Redesigning a minibinder for a cupin domain

The starting design is a 93-residue helical minibinder set against the strands and loops of a cupin type-2 domain-containing protein from Symbiobacterium thermophilum. Binding was never measured: all structures and outcomes here are computed predictions.

Target sequence: MQVQLIRSPKPTADGVSVEMIHSCQDMRVLLIQLSPGGEVPLATSSSSVSLQVVSGRCELVAGCEWVAAAAGTIWFYPPGEPFGVRATGEPATVLATYAPRP

Starting design: GRRRRRRRRYRRRLRRVLRRFWRGSEEDEEDFREMMRKLERALDMIEEEFRDYEDDPDFYAFFVILILMGIPPDEAARLVREYFERRRRRRRQ

The predicted pose of the binder on its target:
């Protein structure tokens, strides 16, 4: 068994690349790769969102602040709650799960 | 008209980028159409600025990524505008 493969080249912008792992009516799962300095801007969703740091270290949004997070960290955001993720000094991989599909 | 031809071109380019995320897997037609509707809605919100960035491949990629992440069309349009304004300012140097 190997860890899910991140393929290049794929659409990237601002140090962020995204891969669709799964999408169905009930959920969407995205794998987000961040290079140092890459940022998914603060935003909201009509769906519940979870962000789980799979590898590396990054910052996630908690309330109104960016909070340090490392592999193994998971955060949950109800609909309408701002979420975001950014890498600072090292690359990071984040798994984003949405319920329902956004 | 000329506006309609331009809009069809943008739609075609956005569709091409969006398809890459399914990687040849069988595409859920409803999901794809809904995502395209959101992209078109966001495009309408920045139509005036779109001409300045229409030839930048990063523009289409960033747009699609934001919508895939569930960011509402109005927020996505604003974020795209901010991103490219920063890049435009840097190129003047």
């Amino acid at each position: 068994m190997q860890v899910q493969l991140i393929r290049s080249p794929k659409p990237t912008a601002d140090g962020v690349s995204v891969e669709m792992i799964h999408s169905c009516q009930d959920m969407r799962v995205l794998l987000i790769q961040l290079s140092p300095g890459g940022e998914v801007p603060l935003a909201t969703s009509s769906s519940s969102v979870s962000l789980q740091v799979v590898s590396g270290r990054c910052e996630l949004v908690a309330g109104c602040e960016w909070v340090a997070a490392a592999a193994g960290t998971i955060w949950f955001y109800p609909p309408g709650e701002p979420f975001g993720v950014r890498a600072t000094g090292e690359p990071a991989t984040v798994l984003a799960t949405y319920a329902p599909r956004p | 008209g000329r506006r309609r031809r331009r809009r069809r071109r943008y739609r075609r380019r956005l569709r091409r980028v969006l398809r890459r995320f399914w990687r040849g897997s069988e595409e859920d037609e409803e999901d794809f159409r809904e995502m395209m509707r959101k992209l078109e809605r966001a495009l309408d919100m920045i139509e005036e600025e779109f001409r300045d960035y229409e030839d930048d491949p990063d523009f289409y990629a960033f747009f699609v990524i934001l919508i895939l992440m569930g960011i509402p069309p109005d927020e996505a349009a604003r974020l795209v505008r901010e991103y490219f304004e920063r890049r435009r300012r840097r190129r003047r140097q």

Residues belong to the binder unless marked as the target's. On helix 3, Met69 rests against target Leu30, Ile32 and Val40, while Ile65 joins Phe21 of helix 1 at target Val18. Asp31 on helix 2 forms salt bridges with target Arg28 and Arg101, and helix 4 meets the loops carrying target Asp14, Pro41 and Thr44. Each round starts from, and is compared with, the best design so far.

1. Problem: What follows from p.Arg23Pro, p.Asp31Glu, p.Lys38Arg and p.Met69Gln together? Solution: Predicted binding is weaker, so none is kept. Glu31 retains the salt bridges, Arg38 still bonds to the backbone of target Pro102, and Pro23 meets target Glu19. Gln69, however, leaves target Leu30, Ile32 and Val40, and the binder shifts. A polar amide plausibly suits that hydrophobic patch poorly, though no change is isolated.

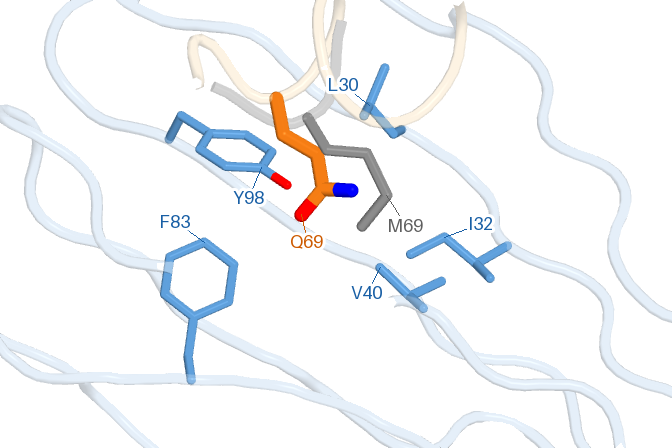
The p.Met69Gln change near target Leu30, Ile32, Val40 and Tyr98, with the old side chain gray, the new one orange and target residues blue. These views use one predicted model apiece and draw its polar contacts as dashes; the description keeps to bonds found in a majority of the models.

2. Problem: How does p.Glu34Arg, on helix 2, fare? Solution: Expected affinity is about the same, and Glu34 stays. Glutamate only grazes target Arg101. Arginine hydrogen-bonds to the backbone of target Pro102, but Lys38 loses its own bond there, and the new positive charge sits near target Arg28 and Arg101. These effects may cancel.

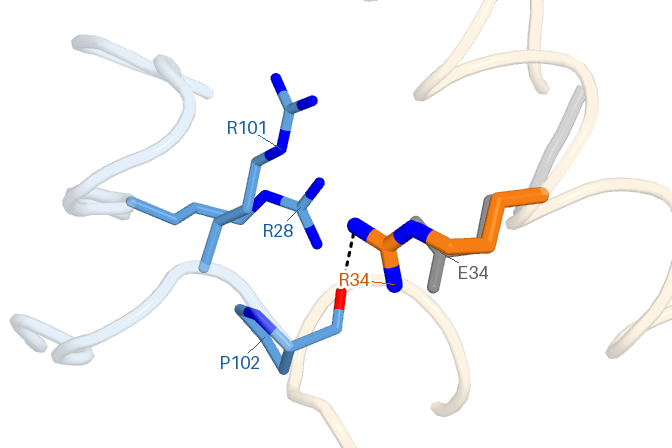
The p.Glu34Arg change beside target Arg28, Arg101 and Pro102.

3. Problem: What do p.Phe21Lys and p.Leu68Gln do? Solution: The pair is expected to reduce affinity and is dropped. Lys21 lacks phenylalanine's packing against target Val18, while Gln68 on helix 3 keeps the backbone hydrogen bond to target Arg28 and meets target Met20. Placing polar groups beside these hydrophobic residues may be the cost.

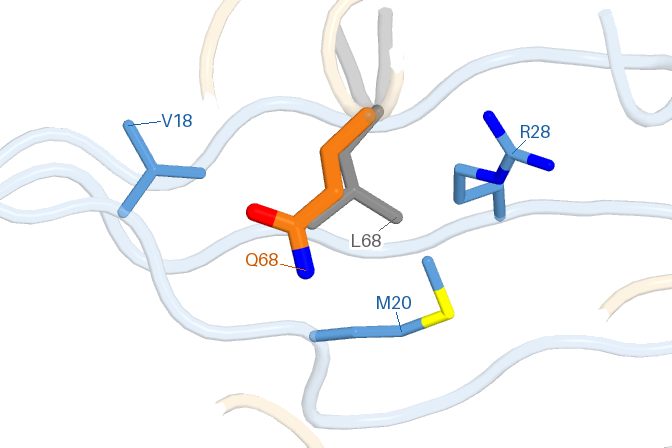
The p.Leu68Gln change with target Val18, Met20 and Arg28.

4. Problem: What about p.Lys38Phe with p.Asp58Thr? Solution: The design is less likely to bind, by the model, and is set aside. Phe38 cannot replace lysine's hydrogen bond to target Pro102, and position 58 on helix 3 makes little contact either way. Asp31 also loses its links to target Ser23 and Arg28, which may matter more, since round 2 tolerates losing the Lys38 bond.

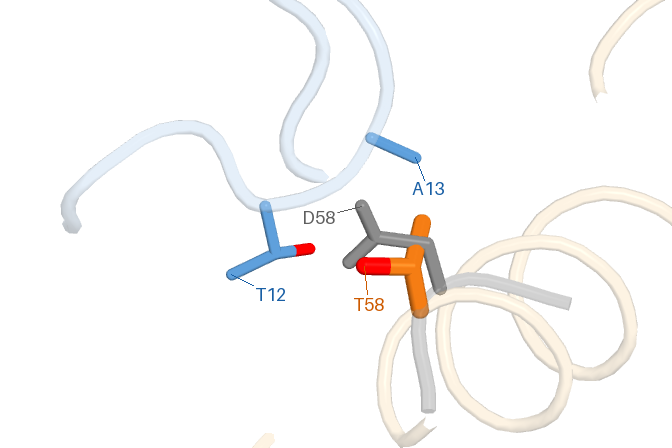
The p.Asp58Thr change near target Thr12 and Ala13.

5. Problem: What comes of p.Arg20Pro, p.Phe21Tyr, p.Asp31Asn and p.Met69Lys? Solution: Predicted binding is far weaker, and all are discarded. The model cannot place the binder reliably, so the new contacts are unknown. Proline could disturb helix 1, Asn31 removes the charge facing the target arginines, and Lys69 brings a charge to a hydrophobic patch. Any of these could contribute.

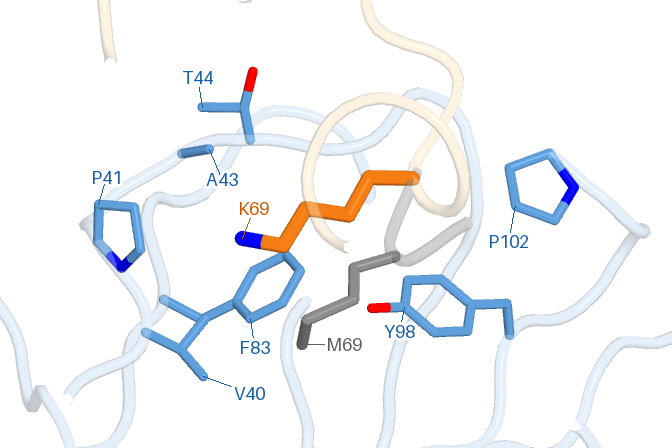
The p.Met69Lys change with target Val40, Phe83 and Tyr98.

6. Problem: What does p.Phe21Met do? Solution: It is expected to enhance affinity and is carried forward. Where phenylalanine leans on target Val18, Met21 forms a backbone-to-backbone hydrogen bond with target Met20, as does nearby Arg23. A flexible hydrophobic side chain may let the end of helix 1 settle against this strand.

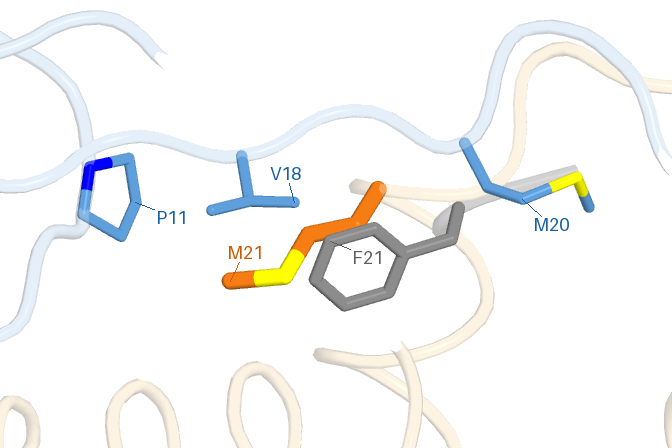
The p.Phe21Met change beside target Pro11, Val18 and Met20.

7. Problem: How do p.Asp31Asn and p.Ile65Leu fare together? Solution: By the model, the design is far less likely to bind, so neither stays. Leu65 still touches target Val18. Asn31 hydrogen-bonds to target Ser23 and Arg28 but, being neutral, forms no salt bridges. The missing charge is the likelier cause, although leucine's different shape cannot be excluded.

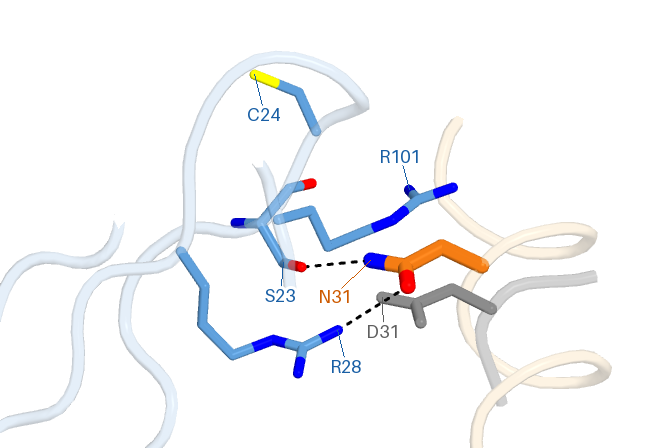
The p.Asp31Asn change among target Ser23, Arg28 and Arg101.

8. Problem: What is the effect of p.Met35Leu? Solution: Predicted binding is essentially unchanged, and Met35 remains. Methionine reaches from helix 2 to target Arg28, whereas the shorter leucine only brushes it. That contact appears to contribute little.

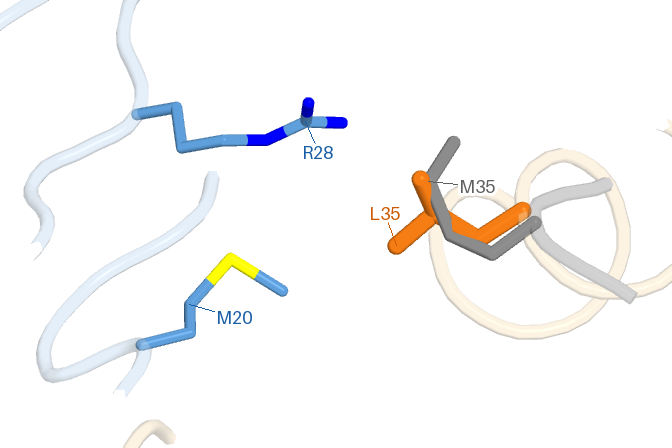
The p.Met35Leu change near target Met20 and Arg28.

9. Problem: What happens with p.Ala61Glu, on helix 3? Solution: The change is expected to reduce affinity and is rejected. Alanine fits against target Thr12, but glutamate hardly engages it. The spot seems better suited to a small, uncharged side chain than to a carboxylate without a partner.

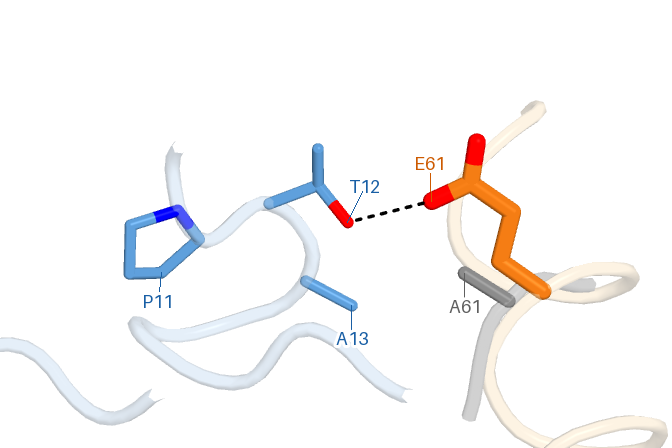
The p.Ala61Glu change beside target Pro11, Thr12 and Ala13.

10. Problem: How does p.Tyr83Gln, on helix 4, compare? Solution: The model finds it about as likely to bind, and Tyr83 stays. The ring's packing against target Ala13 and Asp14 disappears, but glutamine still offers target Asp14 a hydrogen bond. A polar contact may be enough here.

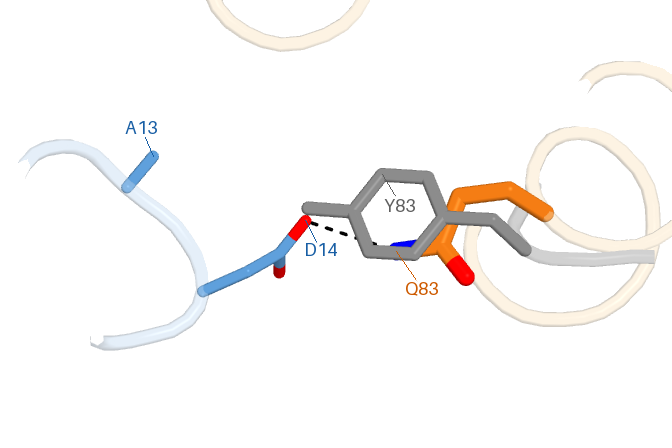
The p.Tyr83Gln change with target Ala13 and Asp14.

11. Problem: What results from p.Met21Leu, p.Arg23Lys, p.Leu68Ile and p.Arg90Tyr? Solution: Weaker binding is predicted, and the set is dropped. The backbone bonds to target Met20 survive, but Lys23 loses arginine's contact with target Ile21, Ile68 trades target Leu30 for target Val18, and Tyr90 on helix 4 gives up a salt bridge to target Asp14. Their costs cannot be separated.

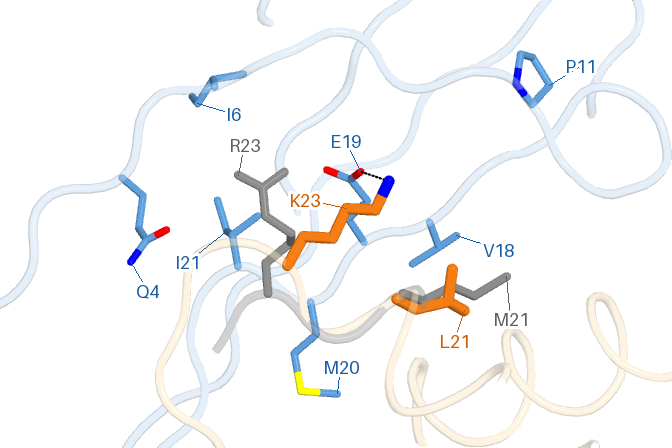
The p.Arg23Lys and p.Met21Leu changes along target Val18, Glu19, Met20 and Ile21.

12. Problem: What about p.Asp31Glu with p.Phe62Tyr? Solution: Predicted binding is stronger, and both are kept. Glu31 preserves the hydrogen bond to target Ser23 and the salt bridges to target Arg28 and Arg101. On helix 3, phenylalanine's packing against target Ala13 and Pro41 gives way to glancing contacts from tyrosine. These contacts do not explain the gain.

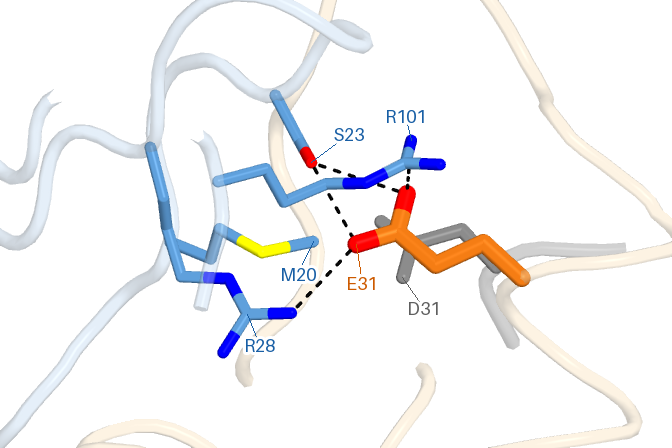
The p.Asp31Glu change among target Ser23, Arg28 and Arg101.

13. Problem: What does p.Ile71Thr do in the loop after helix 3? Solution: Expected affinity holds about level, so it is not adopted in this round. Isoleucine lies against target Ala43, while threonine hydrogen-bonds to the backbone of target Thr44. With neighboring contacts also rearranging, the exchange looks even.

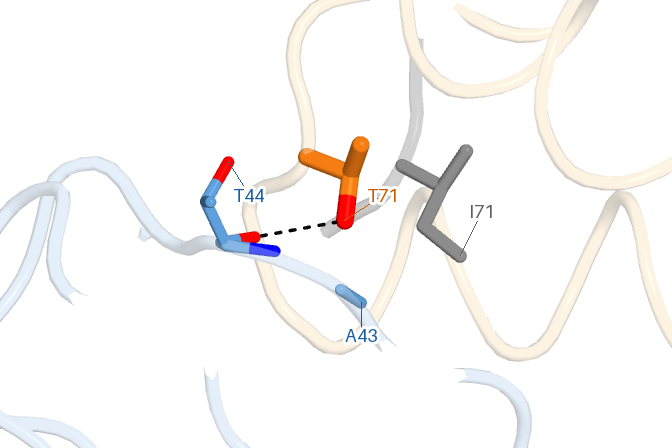
The p.Ile71Thr change beside target Ala43 and Thr44.

14. Problem: How do p.Arg23Glu, p.Ile71Thr, p.Leu79Ile and p.Tyr83His fare? Solution: This design is more likely to bind, by the model, and all four are carried forward. Ile79 on helix 4 keeps contact with target Pro41 and adds target Ala43, which position 71 leaves to bond with target Thr44. His83 hydrogen-bonds to target Asp14, where tyrosine only packs. Glu23 loses arginine's contacts, including a salt bridge to target Glu19. Ile79 may complement Thr71, but no single change can be credited.

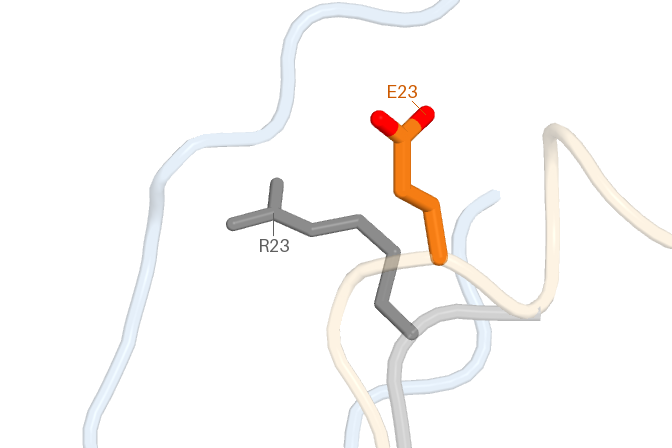
The p.Arg23Glu change, with the old binder laid onto the new pose and no target residue close enough to draw.

15. Problem: What follows from p.Ser25Thr, p.Met35Trp, p.Ile67Glu and p.Ile79Leu? Solution: They are expected to reduce affinity greatly, and none is kept. Trp35 gains packing against target Arg28 and Pro102, but loop residue 25 leaves target Met20 and Glu67 finds no steady target partner. Leu79 slips off target Pro41, and Glu75 loses contacts with target Thr44. A charge at position 67 might also unsettle the binder's own fold.

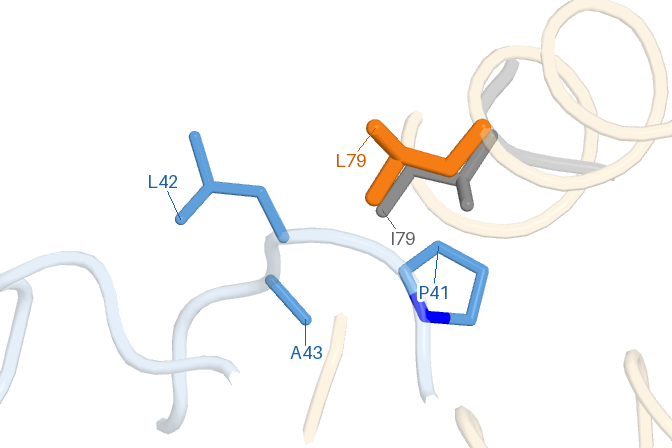
The p.Ile79Leu change near target Pro41, Leu42 and Ala43.

16. Problem: What happens when p.Ala61Glu accompanies p.Leu68Met? Solution: Binding is predicted to be weaker, so both are dropped. Position 61 only skims target Thr12 before and after. Met68 gains contact with target Met20, while neighboring Met69 loses target Leu30 and Ser45. Round 9 makes Glu61 a suspect, leaving the effect of Met68 uncertain.

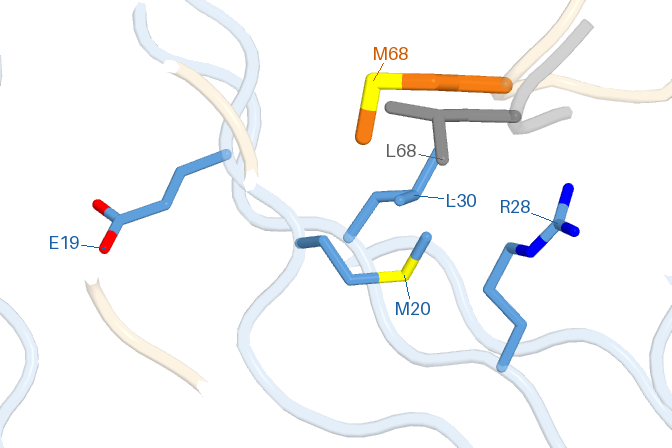
The p.Leu68Met change with target Met20, Arg28 and Leu30.

17. Problem: How does p.Arg87Lys, on helix 4, compare? Solution: Predicted binding hardly moves, and Arg87 stays. Lysine loses arginine's salt bridge to target Asp14, which suggests that this bridge is dispensable, perhaps because His83 also engages that residue.

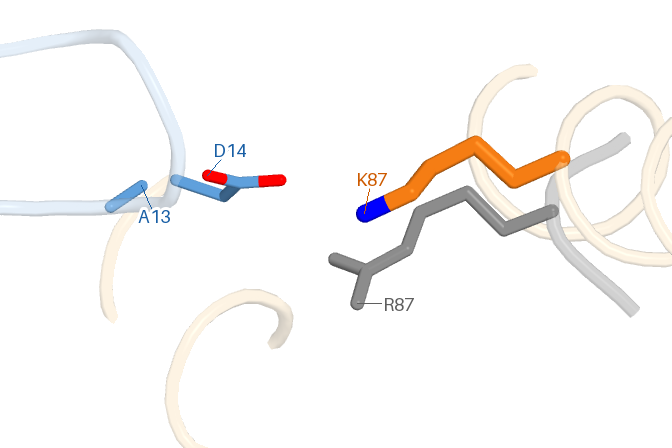
The p.Arg87Lys change near target Ala13 and Asp14.

18. Problem: What do p.Ser25Thr, p.Leu66Tyr, p.Gly70Ser and p.Ile79Leu do? Solution: The model rates the design less likely to bind, and it is discarded. Tyr66 gains packing against target Pro41 and Ala43, but Tyr62 and position 79 lose target Pro41, and Thr25 again leaves target Met20. Ser70 touches target Pro102 in place of glycine's backbone bond to target Ser46. The binder's loop may need glycine's flexibility, though this is not tested alone.

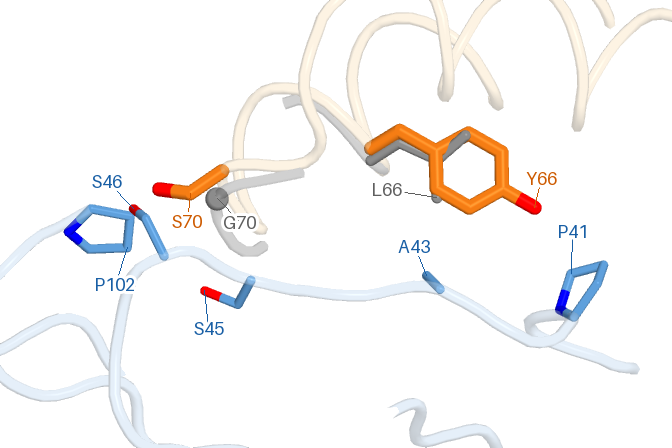
The p.Gly70Ser and p.Leu66Tyr changes with target Pro41, Ala43, Ser46 and Pro102.

The best design overall comes from round 14, and its predicted binding is far stronger than the start's, with a confidently modelled interface. It carries p.Phe21Met, p.Arg23Glu, p.Asp31Glu, p.Phe62Tyr, p.Ile71Thr, p.Leu79Ile and p.Tyr83His.

Final design: GRRRRRRRRYRRRLRRVLRRMWEGSEEDEEEFREMMRKLERALDMIEEEFRDYEDDPDFYAYFVILILMGTPPDEAARIVREHFERRRRRRRQ

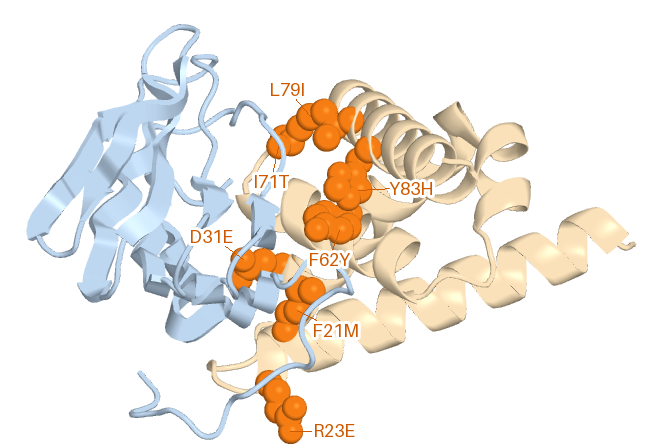
The final complex, with the target pale blue, the binder pale orange and side chains that differ from the start as orange spheres.

Against the target's strands, the predictions favor hydrophobic side chains: Met69 on target Leu30, Val40, Phe83 and Tyr98, Leu68 beside it, Trp22 on target Met20, and Met21 and Ile65 on target Val18. Methionine at 21 is the only gain shown in isolation. They also favor an acid at 31, glutamate in the best design, facing target Arg28 and Arg101.

Along the target's loops, the favored design combines hydrogen bonds with compact packing. Tyr62 and His83 bond to target Asp14, Thr71 and Glu75 to target Thr44, and Gly70 to target Ser46, while Ile79 covers target Pro41 and Ala43. The predictions argue against glutamate at 61 and, from combined changes only, against a neutral amide at 31, polar or charged replacements at 21 and 67 to 69, and threonine at 25 paired with leucine at 79.